# Antibody contacts on a bacterial DUF2922 domain-containing protein

An aspartate on a helix of the target, a bacterial DUF2922 domain-containing protein, stood out at this site: the starting antibody Fv met it with both a lysine and the backbone of a light-chain loop. Nearby lay a largely hydrophobic patch, while the heavy chain covered the far end of the helix.

Target sequence: MFMVIIKWKDGTSSSMNLSIQHAPANPTEEDFKDLLTMTKAVVDTALNDGSFPGRSKKDLDTIEIITTSAN

Starting Fv: VH: QVQLVESGPALVKPTQTLTLTCSFSGFSLTTPYIRMSWIRQPPGKALEWLALIDWDDEKYYSSSLKTRLTISKDTSKSQVVLTMTNMDPVDTATYYCARMYFPYYQGEELVDLWGRGTLVTVSS VL: QPVLTQPPSASGTPGQRVTISCSGSSSNLGFSYVSWYQQVPGTAPKLLIYGNDQRPSGVPDRFSGSKSATSASLAISGLQSEDEADYYCAAFKYSDEPHLVFGGGTKLTVL

The two are predicted to dock like this:
Amino acid sequence: MFMVIIKWKDGTSSSMNLSIQHAPANPTEEDFKDLLTMTKAVVDTALNDGSFPGRSKKDLDTIEIITTSAN
Amino acid sequence: QVQLVESGPALVKPTQTLTLTCSFSGFSLTTPYIRMSWIRQPPGKALEWLALIDWDDEKYYSSSLKTRLTISKDTSKSQVVLTMTNMDPVDTATYYCARMYFPYYQGEELVDLWGRGTLVTVSS
Amino acid sequence: QPVLTQPPSASGTPGQRVTISCSGSSSNLGFSYVSWYQQVPGTAPKLLIYGNDQRPSGVPDRFSGSKSATSASLAISGLQSEDEADYYCAAFKYSDEPHLVFGGGTKLTVL
């Protein structure tokens, strides 16, 4: 399970979950570049779909991907 | 009824520019998550992706063919156009217009609809 | 050349289960989802499996898919004569730009 942190230019943040089936156990740097670019596409789609009310692409500062612990 | 119809078939000479038009009905290019793509298949060979254009006019191309390809759309005419320069006999193939769907939350993109295909022959 | 490797052919008899593989390195499949397309000779391809293991409406449940980090598999149970076709796996990659990769295709013969 991956958590996506969206940081907005006004200094606030939002988050969403990204479920990846059968993720590689030892991802390469190319795998992470692919994951980041895929995640940017997911966030762009979520913005266009209104998943972050009052937000548009122009408000976006950064995107971070973190792994969540299986607790 | 959703349909994709490629122009052609076409016979072109080496070095000429190919222009293919995909006319579609039953959906709009302004619909989010819909992307349009061109895919070709040389006779008896594998499918090869060429280009895509998304609903917000972003364009992406096969890295090996990028300098020869241009994709565009005309939303008012329900058309997507592919232009390929400097045609060669090895470019002889069936060319497909394809609709791609992006079910967000999972980062998957898939081809959910294919046109009938159009044969492009580059004379030797 | 296709980045995804499939056996060029497969065969089975009616009623049997047949498996078609789609192999890549971790950089080829990685985090990507796999889709499968069926192409009856002389026709356009059609979507058979998406999201590694999901069937679109109208596809019989005897078709199933699976994926690991480096490989994917299409299984056809209860093989029928109309299943004779070419089968392609595909993965959509995002780095450095979005692009679609097809396997080389597998010709399935029903004996």
């Amino acid at each position: 399970m991956f958590m996506v942190i969206i940081k907005w230019k006004d200094g606030t943040s939002s988050s969403m979950n990204l479920s990846i089936q059968h993720a590689p156990a030892n991802p390469t740097e190319e795998d992470f570049k692919d994951l980041l670019t895929m995640t940017k596409a997911v966030v762009d789609t979520a913005l266009n779909d209104g998943s972050f009310p009052g937000r548009s692409k122009k408000d976006l500062d950064t995107i971070e991907i973190i792994t969540t612990s299986a607790n | 009824q959703v349909q994709l119809v490629e122009s052609g078939p076409a016979l072109v000479k080496p070095t000429q520019t190919l222009t293919l038009t995909c006319s579609f009905s039953g959906f709009s290019l302004t619909t989010p998550y819909i992307r349009m793509s061109w895919i070709r298949q040389p006779p008896g060979k594998a499918l090869e992706w060429l280009a895509l254009i998304d609903w917000d006019d972003e364009k992406y191309y096969s890295s090996s063919l990028k300098t020869r390809l241009t994709i565009s759309k005309d939303t008012s005419k329900s058309q997507v156009v592919l232009t390929m320069t400097n045609m060669d006999p090895v470019d002889t193939a069936t060319y497909y217009c394809a609709r791609m769907y992006f079910p967000y939350y999972q980062g998957e993109e898939l081809v959910d609809l294919w046109g009938r295909g159009t044969l492009v022959t580059v004379s030797s | 050349q296709p980045v995804l490797t499939q056996p060029p052919s497969a065969s089975g008899t009616p009623g049997q289960r047949v498996t078609i593989s789609c192999s890549g390195s971790s950089s080829n499949l990685g985090f990507s989802y796999v889709s499968w397309y069926q192409q009856v000779p002389g026709t356009a391809p059609k979507l058979l499996i998406y999201g590694n293991d999901q069937r679109p409406s109208g596809v019989p449940d005897r078709f199933s898919g699976s994926k690991s980090a480096t490989s994917a598999s299409l299984a056809i149970s209860g093989l029928q004569s109309e299943d004779e076709a070419d089968y392609y796996c595909a993965a959509f990659k995002y780095s450095d730009e979005p692009h679609l990769v097809f396997g080389g295709g597998t010709k399935l013969t029903v004996l």

Nothing was measured at the bench; all structures and outcomes came from computational prediction. Numbering runs sequentially along each chain and follows no antibody scheme. Binder residues are labelled heavy or light, and each variant was compared with the incumbent, the best design up to that point.

## The hydrophobic patch and the middle of the helix

The first variant combined light p.Phe31Trp in CDR-L1 with light p.Ser95Lys in CDR-L3, and was predicted to bind more weakly. Light Phe31 had nestled among target Phe2, Ile20, Ala23, Pro24, Pro27, Asp31 and Leu35, while light Ser95 had hydrogen-bonded to target Asp34 through both backbone and side chain. The variant could not be placed reliably on the target. An oversized ring or the missing hydroxyl could have been responsible, but the two swaps were not separated.

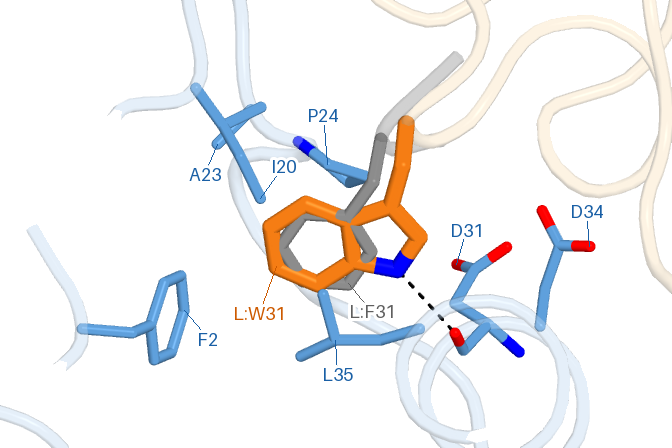
Light p.Phe31Trp near target Phe2, Ile20, Pro24 and Leu35, with the old side chain gray, the new one orange and target residues blue. Each close-up shows one of several predicted models, with close polar atoms joined by dashes; the text goes by what most predictions agree on, which may be fewer bonds.

Light p.Phe31Tyr, made alone on the starting design, weakened the modelled interaction too. Tyrosine added only a hydroxyl to the ring that lay against target Ile20, Pro24 and Leu35. Burying a polar group there might have carried a cost, but the resulting pose was too uncertain to show one, and the effect may have been particular to this background.

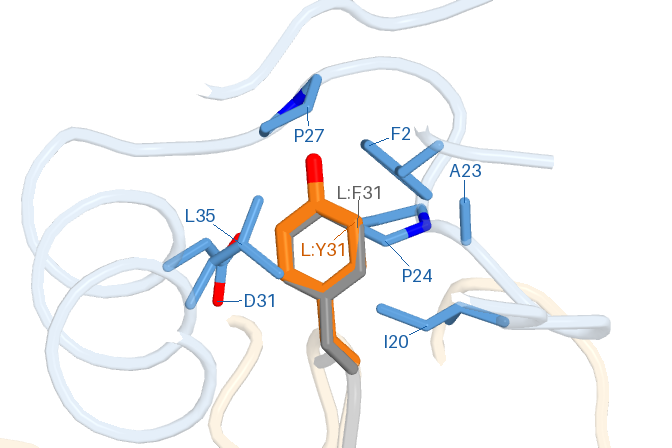
Light p.Phe31Tyr with target Phe2, Ile20, Pro24, Pro27 and Leu35.

In CDR-H3, heavy p.Gln106Trp lowered the predicted affinity. The glutamine had only grazed target Leu18 and Ile20. Such nonpolar neighbours might in principle suit an indole, yet no dependable pose emerged, so a lack of room remained only a guess.

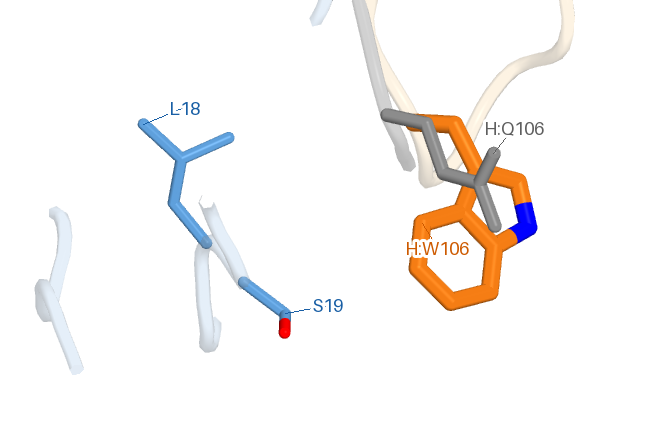
Heavy p.Gln106Trp beside target Leu18 and Ser19.

With light p.Lys93Trp in CDR-L3, the modelled interaction became far weaker. The lysine had formed a salt bridge with target Asp34, which a neutral, bulky tryptophan could not reproduce. Loss of that charge pair was a plausible cause, although the variant's own contacts could not be trusted. The starting design remained the incumbent.

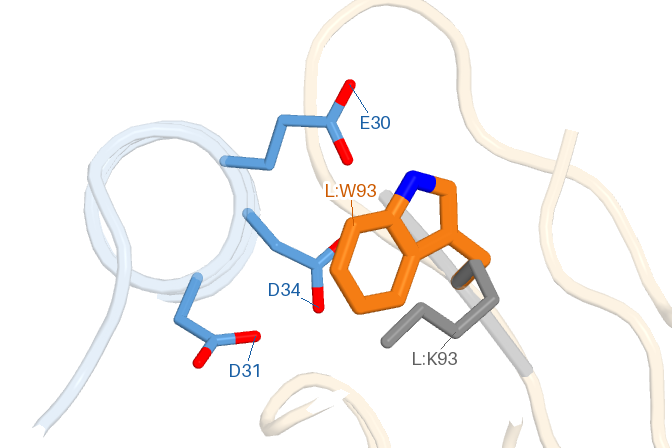
Light p.Lys93Trp, laid onto the earlier design's pose, with target Glu30, Asp31 and Asp34.

## The loops at either end of the helix

Heavy p.Tyr104Lys in CDR-H3 was predicted to bind more tightly. The tyrosine had rested against target Thr45 and Asp49 and hydrogen-bonded to the latter. Lysine instead made a salt bridge with Asp49 and a hydrogen bond to target Ser51, and neighbouring heavy Tyr105 gained contact with target Met16. A flexible, positively charged side chain apparently suited this acidic spot just beyond the helix. The swap was carried forward.

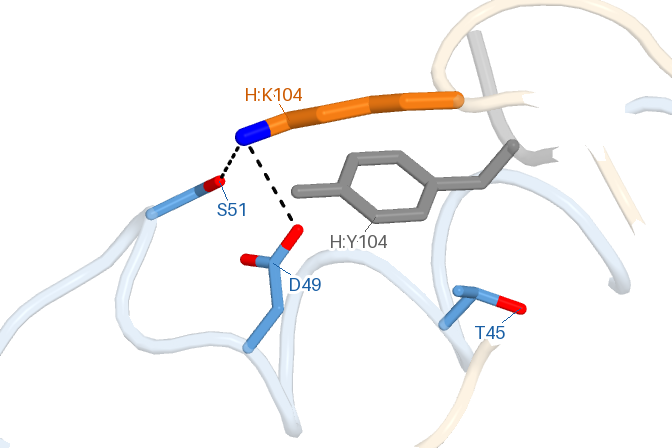
Heavy p.Tyr104Lys with target Thr45, Asp49 and Ser51.

On this new incumbent, light p.Phe31Ile gave weaker predicted binding. The phenyl ring had touched target Phe2, Ile20, Ala23, Pro24, Asp31, Phe32 and Leu35. Isoleucine kept Ile20 and Leu35 and picked up target Asp34 and Met38, but let go of the rest. The shorter, branched side chain seemed unable to span the patch, and a new hydrogen bond from heavy Tyr105 to target Ser51 did not compensate.

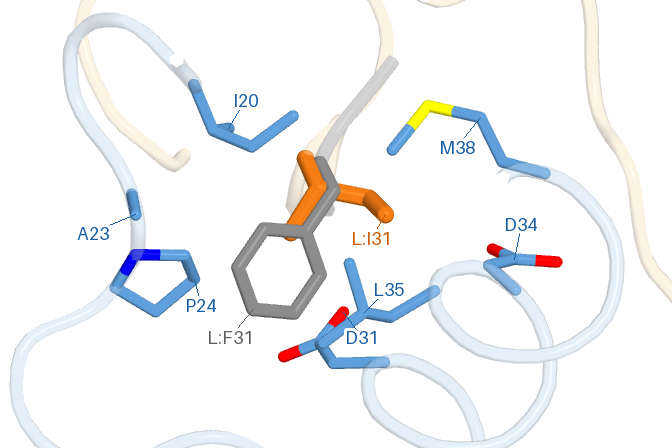
Light p.Phe31Ile among target Ile20, Pro24, Asp34, Leu35 and Met38.

Pairing heavy p.Gly107Ile in CDR-H3 with light p.Phe31His made the computed interaction much weaker. Heavy Gly107 had been in faint contact with target Met38 and Val42, and light Phe31 had covered the hydrophobic patch. No reliable arrangement was found for the variant. Isoleucine may have crowded the helix or restricted the CDR-H3 backbone, and histidine may have been too polar for the patch, but neither could be singled out.

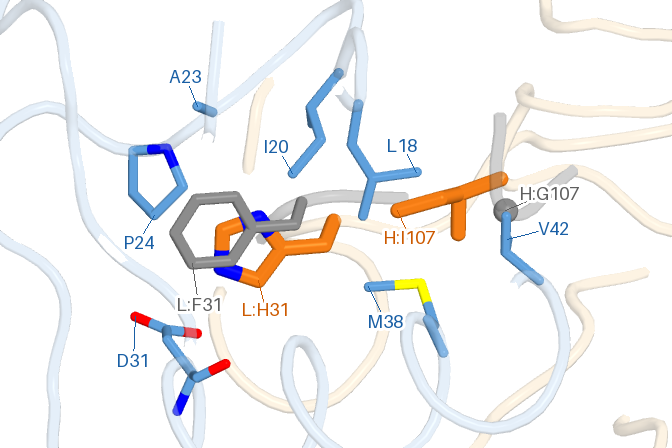
Light p.Phe31His and heavy p.Gly107Ile with target Leu18, Ile20, Pro24, Met38 and Val42.

Predicted binding weakened after heavy p.Tyr33Glu in CDR-H1. The tyrosine had lain against target Thr45 and Asp49, with a hydrogen bond to the aspartate. Glutamate replaced these contacts with a negative charge close to Asp49, which probably repelled it. Heavy Lys104 also lost its hydrogen bond to target Ser51. Gains elsewhere, including hydrogen bonds from heavy Tyr105 to Ser51 and from light Ser95 to target Asp34, were not enough.

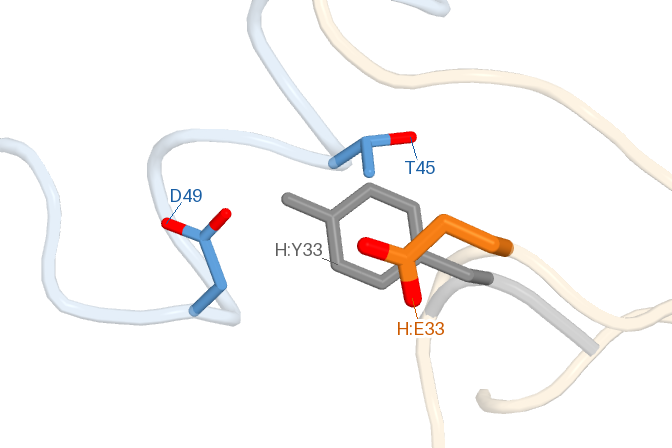
Heavy p.Tyr33Glu next to target Thr45 and Asp49.

Two CDR-L1 swaps, light p.Gly30Phe and light p.Tyr33Asp, together reduced the expected affinity. Light Gly30 had skimmed target His22, Pro24 and Asp31, and the phenylalanine merely brushed target Ile20. Light Tyr33 had hydrogen-bonded to the backbone of target Ser19 and leaned on target Gln21, whereas the short aspartate held no lasting contact.

The surroundings shifted as well. Light Asn28 and light Phe31 gained contacts with target Asp34, but light Phe31 lost target Phe2, heavy Pro32 lost target Thr45, and heavy Tyr105 lost its backbone hydrogen bond with Ser19. This suggested that the Fv sat differently, without showing which swap had moved it.

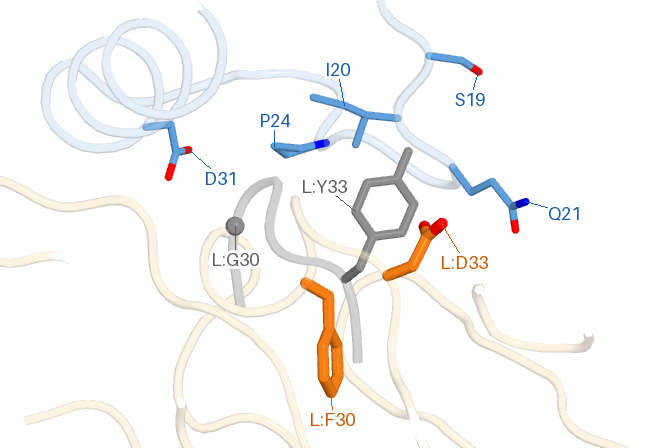
Light p.Gly30Phe and light p.Tyr33Asp with target Ser19, Ile20, Gln21, Pro24 and Asp31.

## The strand edge and the tip of the helix

Heavy p.Tyr105Trp in CDR-H3 left predicted binding essentially unchanged. The tyrosine had touched target Met16 and shared a backbone-to-backbone hydrogen bond with target Ser19. Tryptophan kept Met16 and reached target Ala46 and Ser51, but lacked the backbone bond. The extra surface and the lost bond may have cancelled out, and the incumbent stayed.

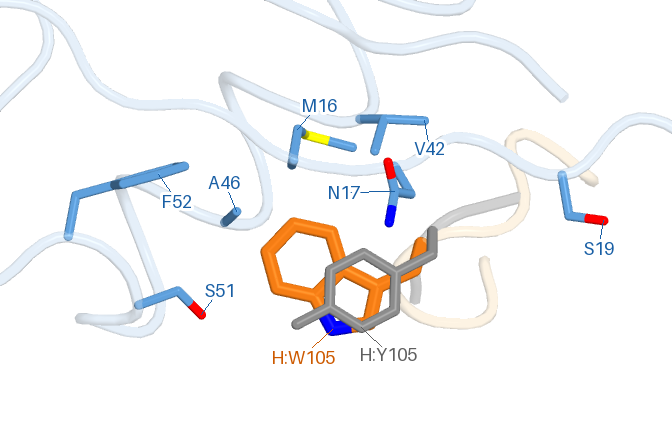
Heavy p.Tyr105Trp with target Met16, Ser19, Ala46 and Ser51.

In CDR-H2, heavy p.Trp55Tyr strengthened the modelled interaction. Both rings sat against target Asn48 at the tip of the helix, so the direct contact explained little. However, new hydrogen bonds appeared from heavy Arg35 to target Thr45 and from heavy Asp56 to Asn48. The smaller ring perhaps let these neighbours approach. Heavy Tyr55 joined heavy Lys104 in the incumbent.

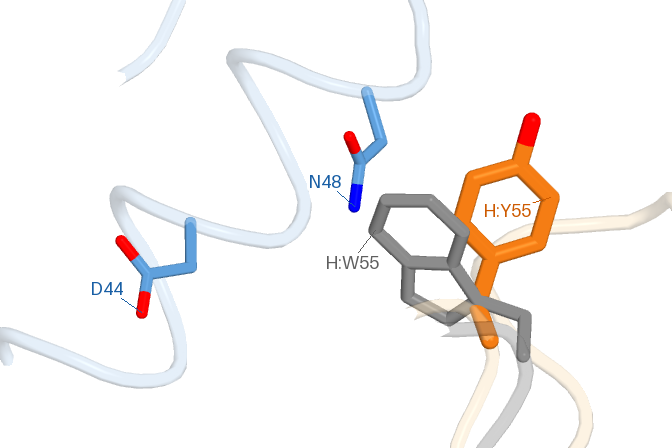
Heavy p.Trp55Tyr beside target Asp44 and Asn48.

The CDR-H3 variant carrying heavy p.Pro103Ile and heavy p.Tyr105Asp was predicted to bind more tightly. Neither proline nor isoleucine at heavy 103 engaged the target consistently. Heavy Asp105 retained the backbone bond with target Ser19 and gave up the tyrosine's contact with target Met16, while heavy Lys104 settled against target Met16, Thr45 and Ala46.

The recently gained hydrogen bonds from heavy Arg35 and heavy Asp56 disappeared, as did a salt bridge between heavy Asp56 and target Lys57. Better seating of heavy Lys104 may have outweighed those losses, though neither flanking swap could be credited alone. Both were kept.

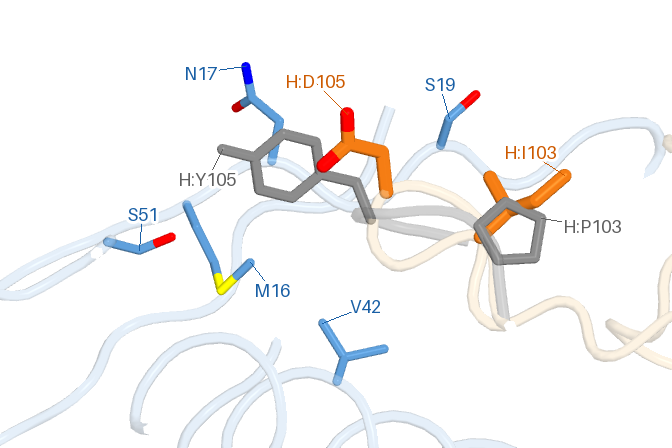
Heavy p.Pro103Ile and heavy p.Tyr105Asp with target Met16, Asn17, Ser19, Val42 and Ser51.

## The hydrophobic patch and the face around target Thr45

Light p.Phe31Tyr was tried again on the updated incumbent, and this time predicted affinity stayed about level. Tyrosine preserved the ring's contacts with target Phe2, Ile20, Ala23, Pro24, Asp31 and Leu35, though not Pro27, and light Tyr94 gained packing against target Asp34. The patch could evidently accommodate the hydroxyl in this background, so the earlier setback was no general rule against tyrosine. The swap was not adopted.

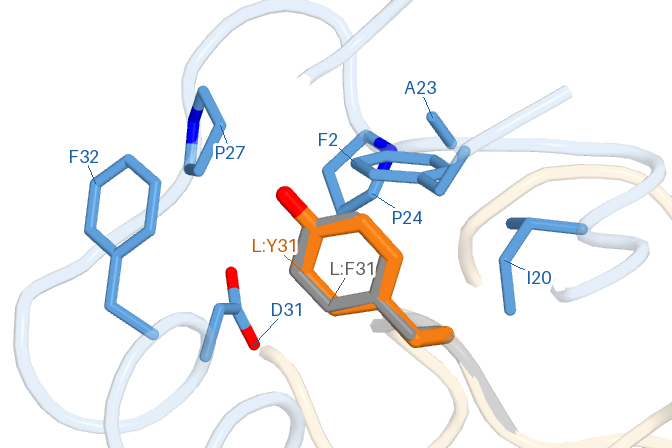
Light p.Phe31Tyr with target Phe2, Ile20, Pro24, Pro27 and Phe32.

Heavy p.Pro32Arg in CDR-H1 led to a weaker modelled interaction. Proline had fitted against target Thr45, Asn48 and Asp49. Arginine still touched the last two and added a hydrogen bond to the Asn48 backbone, but it lost Thr45 and formed no salt bridge with Asp49. The compact, rigid proline probably served this spot better than a long cation that found no charged partner.

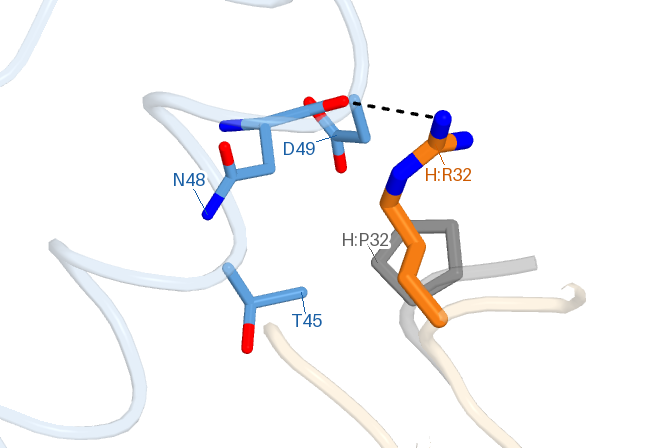
Heavy p.Pro32Arg with target Thr45, Asn48 and Asp49.

Combining heavy p.Phe102Leu in CDR-H3 with light p.Asn28Tyr in CDR-L1 gave a variant expected to bind more weakly. Heavy Phe102 had covered target Ala41, Val42 and Thr45, of which leucine reached only Thr45. Light Asn28 had lightly touched target Pro24 and Asp31, and the tyrosine found no stable partner. Heavy Lys104 also lost Thr45, while light Tyr94 and light Ser95 lost their backbone hydrogen bonds to target Asp34. A looser hold along the helix was a likely explanation, with each swap's share unresolved.

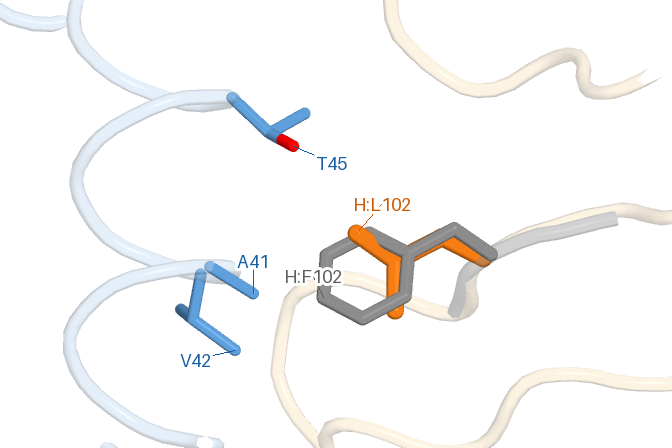
Heavy p.Phe102Leu against target Ala41, Val42 and Thr45.

## The whole interface

The best design overall carried heavy p.Trp55Tyr, p.Pro103Ile, p.Tyr104Lys and p.Tyr105Asp, with the light chain unchanged. It was predicted to bind far more tightly than the starting Fv, and its interface was modelled with confidence.

Final Fv: VH: QVQLVESGPALVKPTQTLTLTCSFSGFSLTTPYIRMSWIRQPPGKALEWLALIDYDDEKYYSSSLKTRLTISKDTSKSQVVLTMTNMDPVDTATYYCARMYFIKDQGEELVDLWGRGTLVTVSS VL: QPVLTQPPSASGTPGQRVTISCSGSSSNLGFSYVSWYQQVPGTAPKLLIYGNDQRPSGVPDRFSGSKSATSASLAISGLQSEDEADYYCAAFKYSDEPHLVFGGGTKLTVL

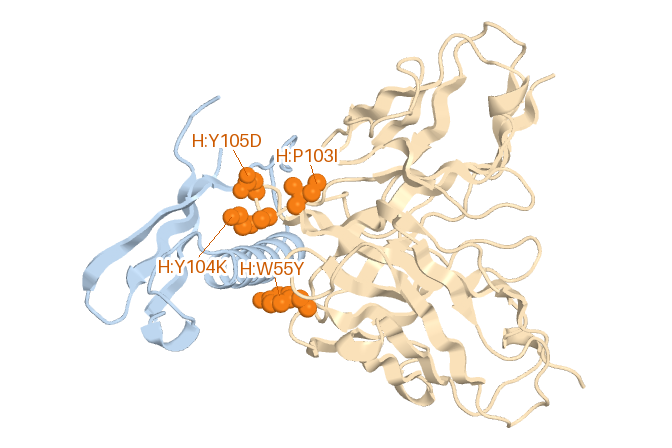
The whole final complex, with the target pale blue, the binder pale orange and the side chains that differ from the start as orange spheres.

On the light chain, the predictions favored a six-membered aromatic ring at light 31 for the patch around target Ile20, Pro24 and Leu35. Phenylalanine served throughout, tyrosine matched it only in the later background, and isoleucine fell short. They also favored keeping light Lys93 and the backbone of light Tyr94 and light Ser95 at target Asp34, with light Tyr33 reaching target Ser19 and Gln21.

On the heavy chain, they favored surrounding target Asp49 with a lysine at heavy 104, a hydrogen-bonding tyrosine at heavy 33 and a compact proline at heavy 32. Tyrosine was preferred to tryptophan at heavy 55, beside target Asn48. The preferred design also kept the ring of heavy Phe102 on the helix face and the backbone bond from heavy 105 to target Ser19, with heavy Ile103 and heavy Asp105 supported only as a pair.

The predictions argued against an acid at heavy 33, arginine at heavy 32, and tryptophan at light 93 or heavy 106. Tryptophan or histidine at light 31, and bulky replacements for light Gly30 or heavy Gly107, were also suspect, although each was tried only alongside another swap.